Target, an HPt domain-containing protein from Spirochaetota (possibly just one domain): MEELNIFDYDKLLENYYNEEKIINEVLMIFTNTVRSQLEELKVIMASEPIDIGKIRFIAHSIKGSAHNLTCMKLGDIAFDVQKACDEENTELIKQLLTVILPVFKETYEKIQRYLSI

Starting antibody Fv: VH: QVQLVQSGGEVKKPGASVKVSCKASGYNMKFSIISWVRQAPGQGLEWMGWIDALVDFGKYAQKVQGRVSMTIDTHTSTANMELRSLRSDDTAVYYCAKISEDKGGDNNIMHIDVWGQGTTVTVSS VL: DVVMTQSPLSLPVTLGQPASISCRSSQSLVRLNGVNSLSWFQQRPGQSPRRLIYKATTRSSGVPDRFSGSGSGTDFTLKISRVEAEDVGVYYCMQDYYYPWTFGGGTKVEIK

Computed backbone of the complex, before any changes:
Amino acid sequence: MEELNIFDYDKLLENYYNEEKIINEVLMIFTNTVRSQLEELKVIMASEPIDIGKIRFIAHSIKGSAHNLTCMKLGDIAFDVQKACDEENTELIKQLLTVILPVFKETYEKIQRYLSI
Amino acid sequence: QVQLVQSGGEVKKPGASVKVSCKASGYNMKFSIISWVRQAPGQGLEWMGWIDALVDFGKYAQKVQGRVSMTIDTHTSTANMELRSLRSDDTAVYYCAKISEDKGGDNNIMHIDVWGQGTTVTVSS
Amino acid sequence: DVVMTQSPLSLPVTLGQPASISCRSSQSLVRLNGVNSLSWFQQRPGQSPRRLIYKATTRSSGVPDRFSGSGSGTDFTLKISRVEAEDVGVYYCMQDYYYPWTFGGGTKVEIK
């Protein structure tokens, strides 16, 4: 139950009419894109002042792509980051960004089990 | 200027293990993906796998799966590859290589870029 | 595994003349976004490989413009417009679309 909230490959297959080749390409692009976005977030969080607007934009992007690809736990955390940015709650933003990376690691590992690309 | 400097050559007996290190200068391995490639004497190049420092995850070629461990120590900017249960056909020059991403958020394709100088590992009885 | 087949295996060339190296993959390397996941490497005698081309046609920084890559799908070509003495070595193509990543067998360029 908790593991399907991380990544549900069977549901993703159903959503894409069992088009495995397309799914594998989309998953490869997704994992590489989010990895790059998390690298950018770490750079932003090390800067002064912290650009909350950039964090929000990245979080919104991660949320949308993660939810579309059945990565609900990652998408939900990204949504919480987006909301914390809307509230300008810097402390909560920092806390949530320490959690998003471990969740992405879990998501990444599960996806990688299916990727031949 | 990005450089990868590898540890010195080693001679090992079958059944032993070898650990090859690869130290970065000119960039921070904290966000790096390091690939390992080997070249047996007089032969071509064979991809072994890569290790991603950001997500602490490695993908290995099936041929070496179970015998290889790859790590990155971000404090020392050093990648390590350990190959266990060595056989004579593991004799090769072992290269580390930096993986670069193509720019643009929509187009994140990983590709091998800068190579280390290579480390000769000889496995003989 | 994707098989990468290079030809010729040995390519003797006269200084100042063009050289052309072929690489064929057993699978299409075109991604959904139109990008070809193929790279070319040069290995000079006694040296580690150096990347010349990635994405089939993009020249790496610092690589002379006499090197060019072309092709799409399964058929790719590396061209050297005017071979110089420093171009001696073995050239490898590599695909990084399918795991495991695989290299061609190499093409040895030498001055005759």
């Amino acid at each position: 139950m908790e593991e399907l909230n991380i990544f549900d490959y069977d549901k993703l297959l159903e959503n894409y009419y069992n088009e495995e080749k397309i799914i594998n390409e989309v998953l490869m692009i997704f994992t590489n894109t989010v990895r790059s976005q998390l690298e950018e977030l770490k750079v932003i969080m090390a800067s002064e002042p912290i650009d909350i607007g950039k964090i929000r934009f990245i979080a919104h992007s991660i949320k949308g792509s993660a939810h579309n690809l059945t990565c609900m736990k990652l998408g939900d955390i990204a949504f919480d980051v987006q909301k914390a940015c809307d509230e300008e709650n810097t402390e909560l933003i920092k806390q949530l960004l320490t959690v998003i990376l471990p969740v992405f690691k879990e998501t990444y590992e599960k996806i990688q089990r299916y990727l031949s690309i | 200027q990005v450089q990868l400097v590898q540890s010195g050559g080693e001679v090992k007996k079958p059944g032993a293990s070898v650990k090859v290190s690869c130290k970065a200068s000119g960039y921070n391995m904290k966000f790096s993906i390091i690939s390992w490639v080997r070249q047996a004497p007089g032969q071509g190049l064979e991809w072994m796998g890569w290790i991603d420092a950001l997500v602490d995850f490695g993908k290995y070629a099936q041929k070496v799966q179970g015998r290889v461990s790859m790590t990155i120590d971000t404090h020392t900017s050093t990648a390590n590859m350990e190959l266990r249960s060595l056989r004579s056909d593991d004799t090769a020059v072992y290269y580390c290589a930096k993986i670069s991403e193509d720019k643009g958020g929509d187009n994140n394709i990983m590709h091998i870029d800068v190579w280390g100088q290579g480390t000769t590992v000889t496995v003989s009885s | 595994d994707v098989v990468m087949t290079q030809s010729p295996l040995s390519l003797p060339v006269t200084l100042g003349q063009p050289a052309s190296i072929s690489c064929r993959s057993s699978q299409s390397l075109v991604r959904l976004n139109g990008v070809n996941s193929l790279s070319w490497f040069q290995q000079r005698p006694g040296q580690s490989p150096r990347r010349l081309i990635y994405k089939a046609t993009t020249r790496s920084s610092g690589v002379p413009d006499r090197f060019s890559g072309s092709g799409s799908g399964t058929d790719f070509t590396l061209k050297i417009s005017r071979v110089e003495a420093e171009d001696v070595g073995v050239y490898y193509c590599m695909q990084d679309y399918y795991y495991p990543w695989t290299f061609g067998g190499g093409t040895k360029v030498e001055i005759k």

The site is mostly helical. Antibody residues carry H: (heavy) or L: (light) and are numbered sequentially along each chain; target residues have no prefix. Initially, CDR-H1 and CDR-H2 cover charged Arg35, Glu39 and Lys42 and hydrophobic Leu101, Phe104 and Tyr108. CDR-H3 meets Asn32 and Thr33, while the light chain reaches Glu25, Ser116 and Ile117.

All structures and binding effects here are computed predictions, not measurements. Each trial is compared with the reference, the best design so far.

Q: What does H:Leu54Gly/H:Phe57Ala do in CDR-H2?

A: The modelled interaction gets much weaker. In the reference, H:Leu54 rests against Arg35, Lys42 and Leu101, and H:Phe57 against Tyr108, Glu109 and Gln112. The variant cannot be placed reliably, plausibly because so much nonpolar surface is removed.

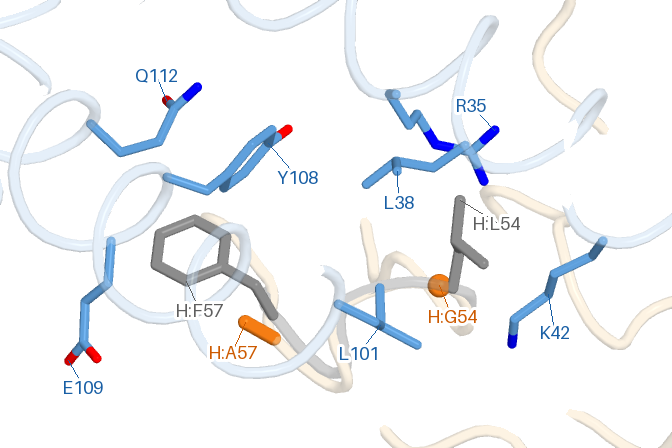
H:Leu54Gly/H:Phe57Ala overlaid on the reference pose near Arg35, Leu101 and Tyr108, with old side chains gray, new ones orange and target residues blue. Dashes in these pictures mark polar contacts in a single prediction; the text follows the consensus of the predictions, so the two can differ.

Q: How does H:Phe31Arg/H:Leu54Gly, spanning CDR-H1 and CDR-H2, fare?

A: It is predicted to diminish binding greatly, and no dependable pose emerges. H:Phe31 normally lies against Glu39 and Lys42. An arginine there might be repelled by Lys42, though losing the leucine could suffice.

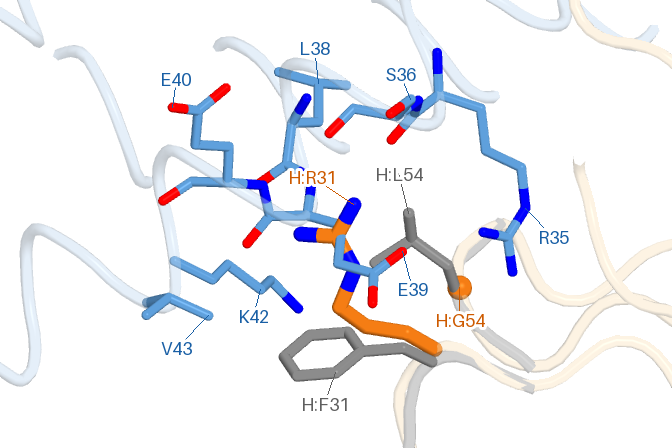
H:Phe31Arg/H:Leu54Gly superimposed on the reference pose beside Arg35, Glu39 and Lys42.

Q: What follows from H:Asp106Leu/L:Leu32Ile in CDR-H3 and CDR-L1?

A: Predicted binding is essentially unchanged, so the reference stays. H:106 trades a glancing contact with Ile29 for one with Thr33. L:Ile32 keeps Glu25 and adds Ile29, a conservative replacement with no evident net benefit in this pair.

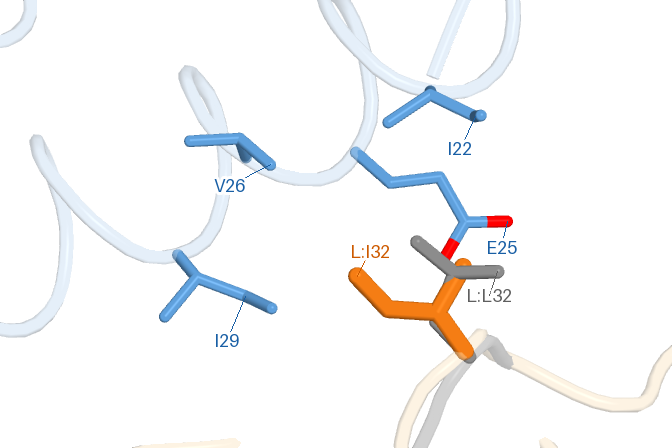
L:Leu32Ile beside Ile22, Glu25, Val26 and Ile29.

Q: What happens with H:Asp52Lys/H:Leu54Ile/H:Phe57Ser, all in CDR-H2?

A: The modelled interaction becomes far weaker, with no trustworthy placement. H:Asp52 forms a salt bridge with Arg35 in the reference, so lysine probably turns attraction into repulsion. Reshaping H:54 and removing the ring at H:57 may add to the cost.

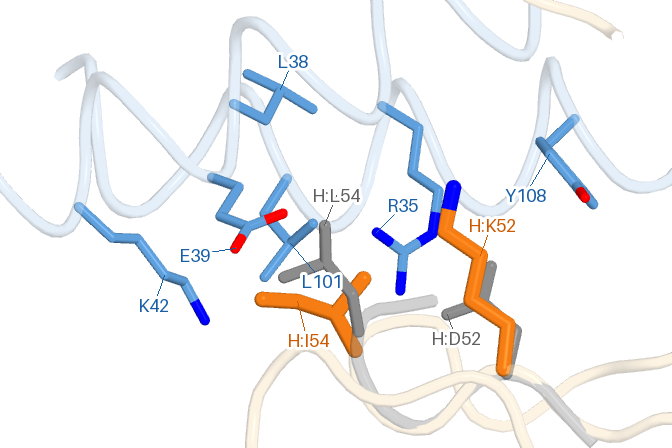
H:Asp52Lys/H:Leu54Ile laid onto the reference pose near Arg35, Leu101 and Tyr108.

Q: How does H:Phe31Leu/H:Gly105Ser/L:Leu32Arg compare?

A: It is predicted to diminish binding. H:Leu31 preserves the contacts with Arg35, Glu39 and Lys42, H:105 in CDR-H3 stays off the target, and L:Arg32 reaches Ile22 as well as Glu25. H:Lys30 now approaches Lys42, and these like charges may account for the decline.

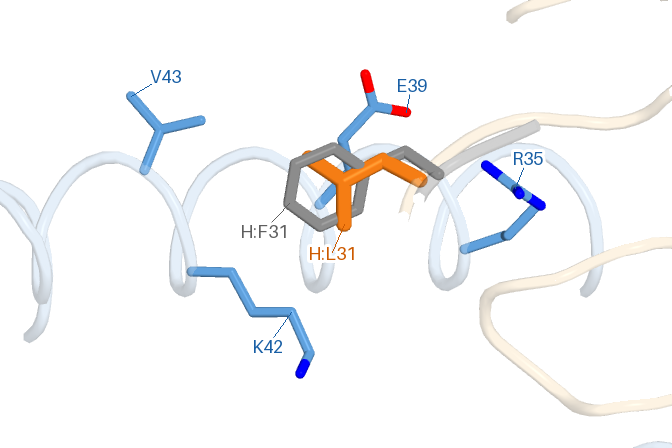
H:Phe31Leu among Arg35, Glu39, Lys42 and Val43.

Q: What is the effect of H:Phe57Lys/H:Glu101His/L:Arg31Ile, across CDR-H2, CDR-H3 and CDR-L1?

A: The modelled interaction gets weaker. H:Lys57 gives up the ring's contacts with Tyr108, Glu109 and Gln112, and the pose shifts, taking H:Phe31 and H:Leu54 off Lys42. H:His101 settles against Asn32, apparently without compensating, while L:31 remains marginal.

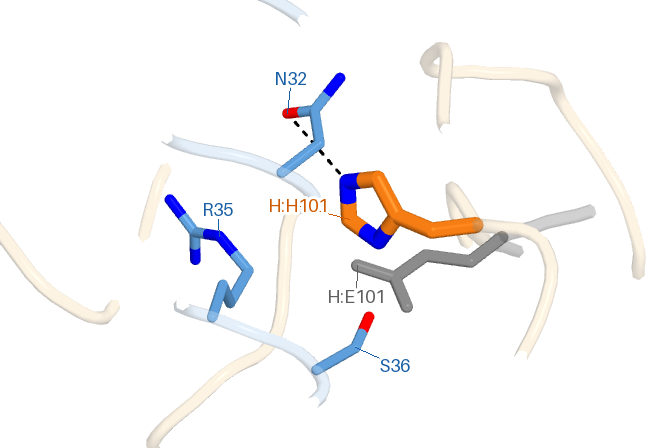
H:Glu101His next to Asn32, Arg35 and Ser36.

Q: What about H:Phe57Met/L:Tyr97Phe/L:Tyr98Phe, in CDR-H2 and CDR-L3?

A: This set is predicted to boost binding and becomes the reference. H:Met57 still covers Tyr108 and Glu109. Without its hydroxyl, L:97 loses a hydrogen bond to Glu25 but gains Met28, and L:Phe98 stays on Ile117. Less polar rings may suit these hydrophobic neighbours, although no replacement is tested alone.

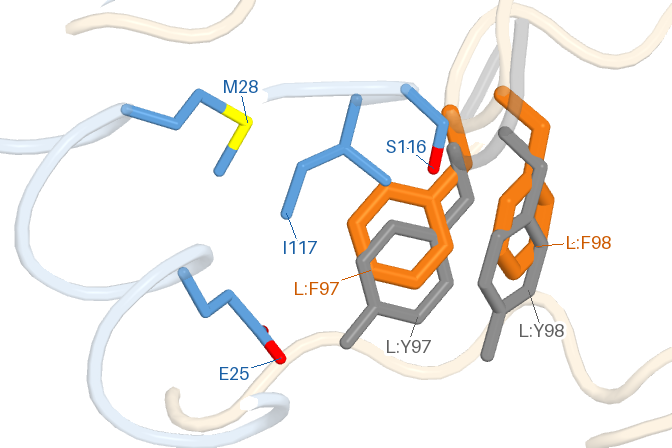
L:Tyr97Phe/L:Tyr98Phe with Glu25, Met28, Ser116 and Ile117.

Q: Within CDR-L3, what does L:Phe97Met/L:Phe98Tyr/L:Tyr99Val do?

A: A much weaker modelled interaction results. L:Met97 leaves Met28 and only grazes Glu25 and Ile117, while L:Tyr98 loses Ile117. L:Val99 retains the backbone hydrogen bond to Ser116. Looser packing may contribute, as may the loss of H:Asp56's salt bridge and hydrogen bond to Lys105.

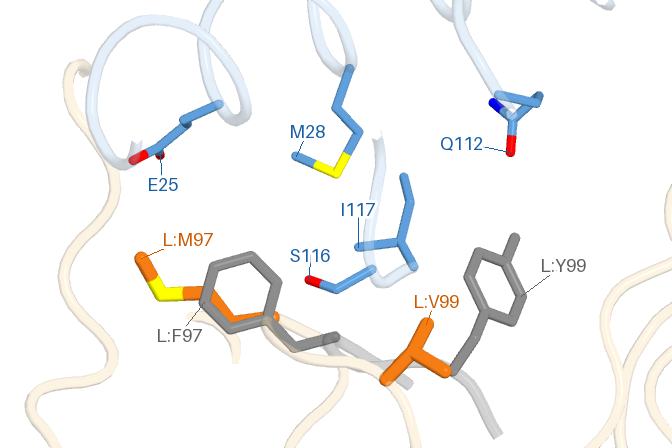
L:Phe97Met/L:Tyr99Val near Glu25, Met28, Ser116 and Ile117.

Q: Where does H:Leu54Met/H:Met57Leu/L:Phe98Leu lead?

A: It is predicted to diminish binding sharply. H:Met54 exchanges Lys42 for Leu38, H:Leu57 keeps Tyr108 and Glu109, and L:Leu98 comes off Ile117. The H:Asp56 links to Lys105 vanish again, though H:Glu101 gains a salt bridge with Arg35. Every replacement stays hydrophobic, suggesting that shape matters too.

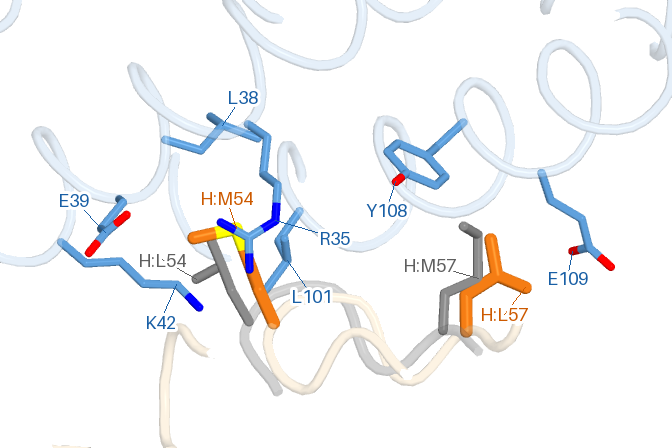
H:Leu54Met/H:Met57Leu alongside Leu38, Lys42, Leu101 and Tyr108.

Q: How does H:Met57Val/H:Asn108His, in CDR-H2 and CDR-H3, perform?

A: The modelled interaction gets stronger, and both replacements are carried forward. H:Val57 holds Tyr108 and swaps Glu109 for Lys105, which H:Asp56 now also leans against. H:His108 keeps the backbone hydrogen bond to Asn32 and trades hydrogen bonds to Thr33 for packing against Thr33 and Ser36. Its polar ring may cover this polar patch better, but either replacement could be responsible.

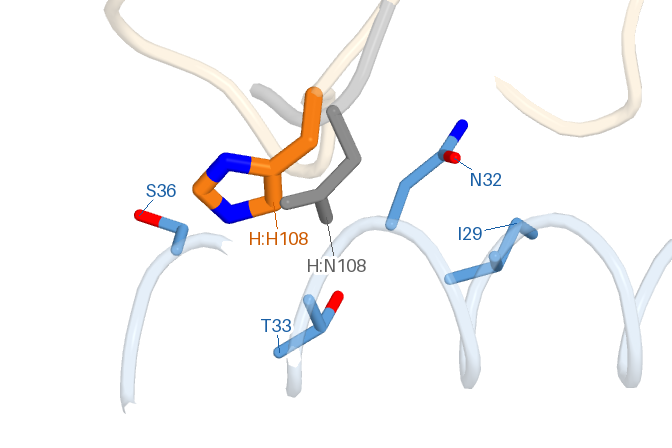
H:Asn108His facing Ile29, Asn32, Thr33 and Ser36.

Q: What comes of H:Val55Pro/H:Lys59Met in CDR-H2?

A: The pair is predicted to diminish binding severely, leaving the pose uncertain. In the reference, H:Val55 contacts Arg35 and Phe104, whereas H:Lys59 only brushes Gln112 and Leu115. Proline is the likelier cause, since it restricts the backbone and removes an amide hydrogen.

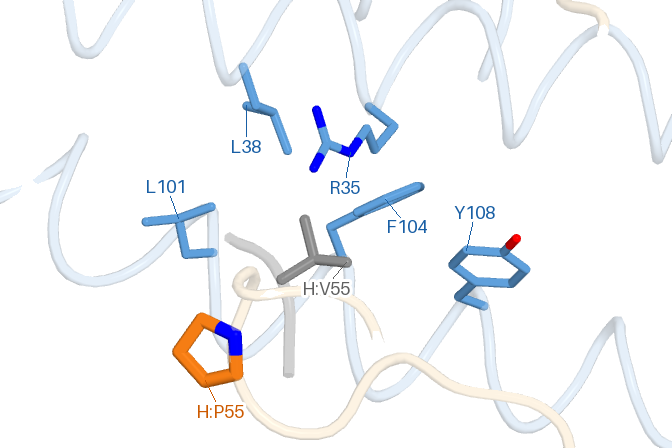
H:Val55Pro overlaid on the reference pose by Arg35, Phe104 and Tyr108.

Q: What does H:Leu54Phe/H:His108Asn/L:Leu32Thr change?

A: The modelled interaction weakens. H:Phe54 adds Leu38 and Leu101, and L:Thr32 adds a hydrogen bond to Glu25, but H:Asn108 loses the packing against Thr33 and Ser36. That loss, or an awkward fit for the bulkier phenylalanine, may outweigh the additions.

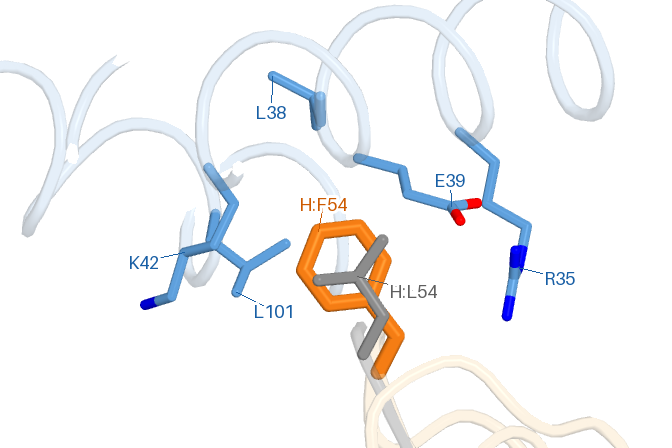
H:Leu54Phe amid Arg35, Leu38, Glu39, Lys42 and Leu101.

Q: And H:Phe31Gln/H:His108Leu/L:Arg31Trp?

A: These are predicted to diminish binding substantially. H:Gln31 hydrogen-bonds to Glu39 but leaves Lys42 and Val43, and H:Leu108 loses Ser36. L:Trp31 lies across Glu25, Met28 and Ile29, where arginine makes little contact. Covering polar groups with nonpolar side chains may be costly, but the contacts do not clearly explain so large a drop.

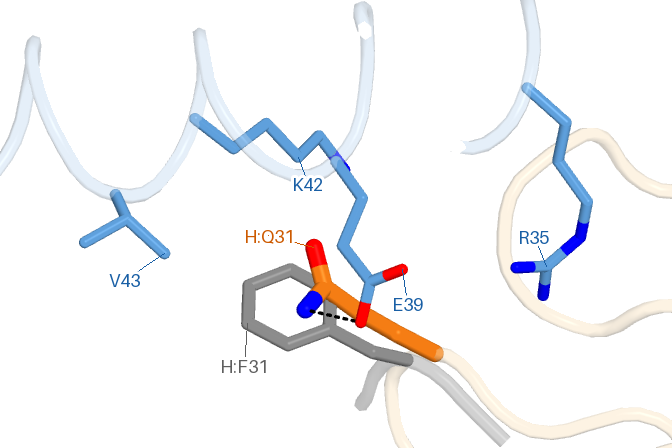
H:Phe31Gln near Arg35, Glu39, Lys42 and Val43.

Q: What is the result of H:Leu54Asp/H:Lys59Tyr/L:Phe97Tyr?

A: The modelled interaction is far weaker, and no reliable complex is obtained. H:Leu54 normally sits against Arg35, Glu39 and Lys42. Despite the positive neighbours, aspartate may suffer from partial burial and from nearby Glu39. The effects of the two tyrosines cannot be separated from this.

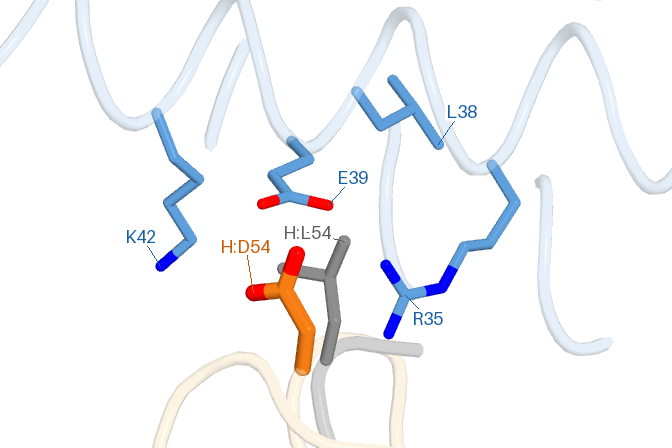
H:Leu54Asp placed on the reference pose with Arg35, Leu38, Glu39 and Lys42.

Q: How does H:Phe31Val/L:Ser37Leu/L:Phe97Leu turn out?

A: It is predicted to boost binding and becomes the reference. H:Val31 keeps Glu39 and the backbone hydrogen bond to Arg35 while releasing Lys42 and Val43. L:Leu97 leaves Glu25 and only skims Met28, and L:37 in CDR-L1 has no lasting contact before or after. The benefit may be indirect: H:Gly58 gains a backbone hydrogen bond to Gln112, H:Lys59 meets Ile117, and L:Arg31 settles against Glu25.

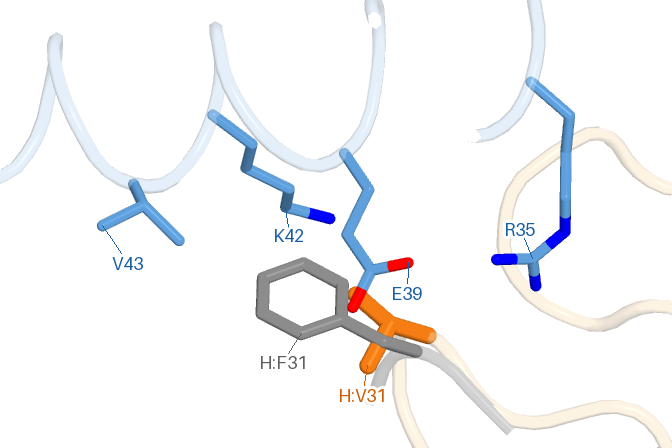
H:Phe31Val beside Arg35, Glu39, Lys42 and Val43.

The best design overall carries H:Phe31Val/H:Phe57Val/H:Asn108His/L:Ser37Leu/L:Tyr97Leu/L:Tyr98Phe, and its modelled interaction is far stronger than the starting design's.

Final sequence: VH: QVQLVQSGGEVKKPGASVKVSCKASGYNMKVSIISWVRQAPGQGLEWMGWIDALVDVGKYAQKVQGRVSMTIDTHTSTANMELRSLRSDDTAVYYCAKISEDKGGDNHIMHIDVWGQGTTVTVSS VL: DVVMTQSPLSLPVTLGQPASISCRSSQSLVRLNGVNLLSWFQQRPGQSPRRLIYKATTRSSGVPDRFSGSGSGTDFTLKISRVEAEDVGVYYCMQDLFYPWTFGGGTKVEIK

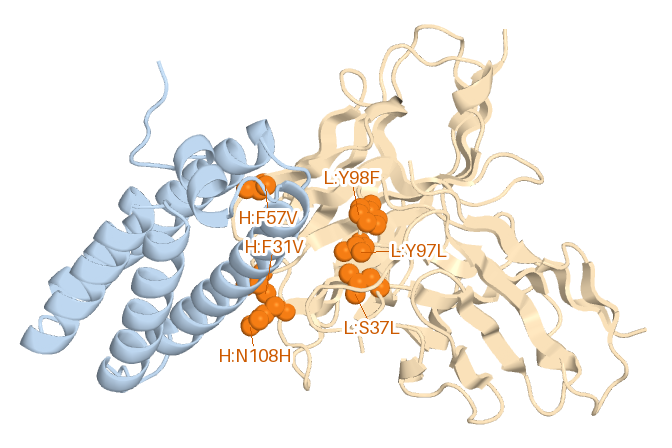
The whole final complex, with the target pale blue, the binder pale orange and side chains that differ from the start as orange spheres.

Because the replacements come in groups, preferences at single positions are inferences. The predictions favor surrounding Arg35 with a salt bridge from H:Asp52, a backbone hydrogen bond from H:31, where valine is enough, and packing from H:Ile33 and H:Leu54. Further along CDR-H2, they favor compact nonpolar side chains, H:Val55 on Phe104 and H:Val57 on Tyr108, with acidic H:Asp56 paired to Lys105.

Elsewhere, the favored design sets the polar ring of H:His108 against Asn32 and Thr33, positive L:Arg31 and nonpolar L:Leu32 against Glu25, and aromatic L:Tyr99 against Ser116 and Ile117. Nonpolar residues suit L:97 and L:98, though neither position is a main contact in the end.

The predictions argue against replacing H:Leu54, since every set that does so fares worse, even with another hydrophobic residue. They also caution against lysine at H:52 or H:57, proline at H:55, and assuming that a larger side chain with more contacts fits better.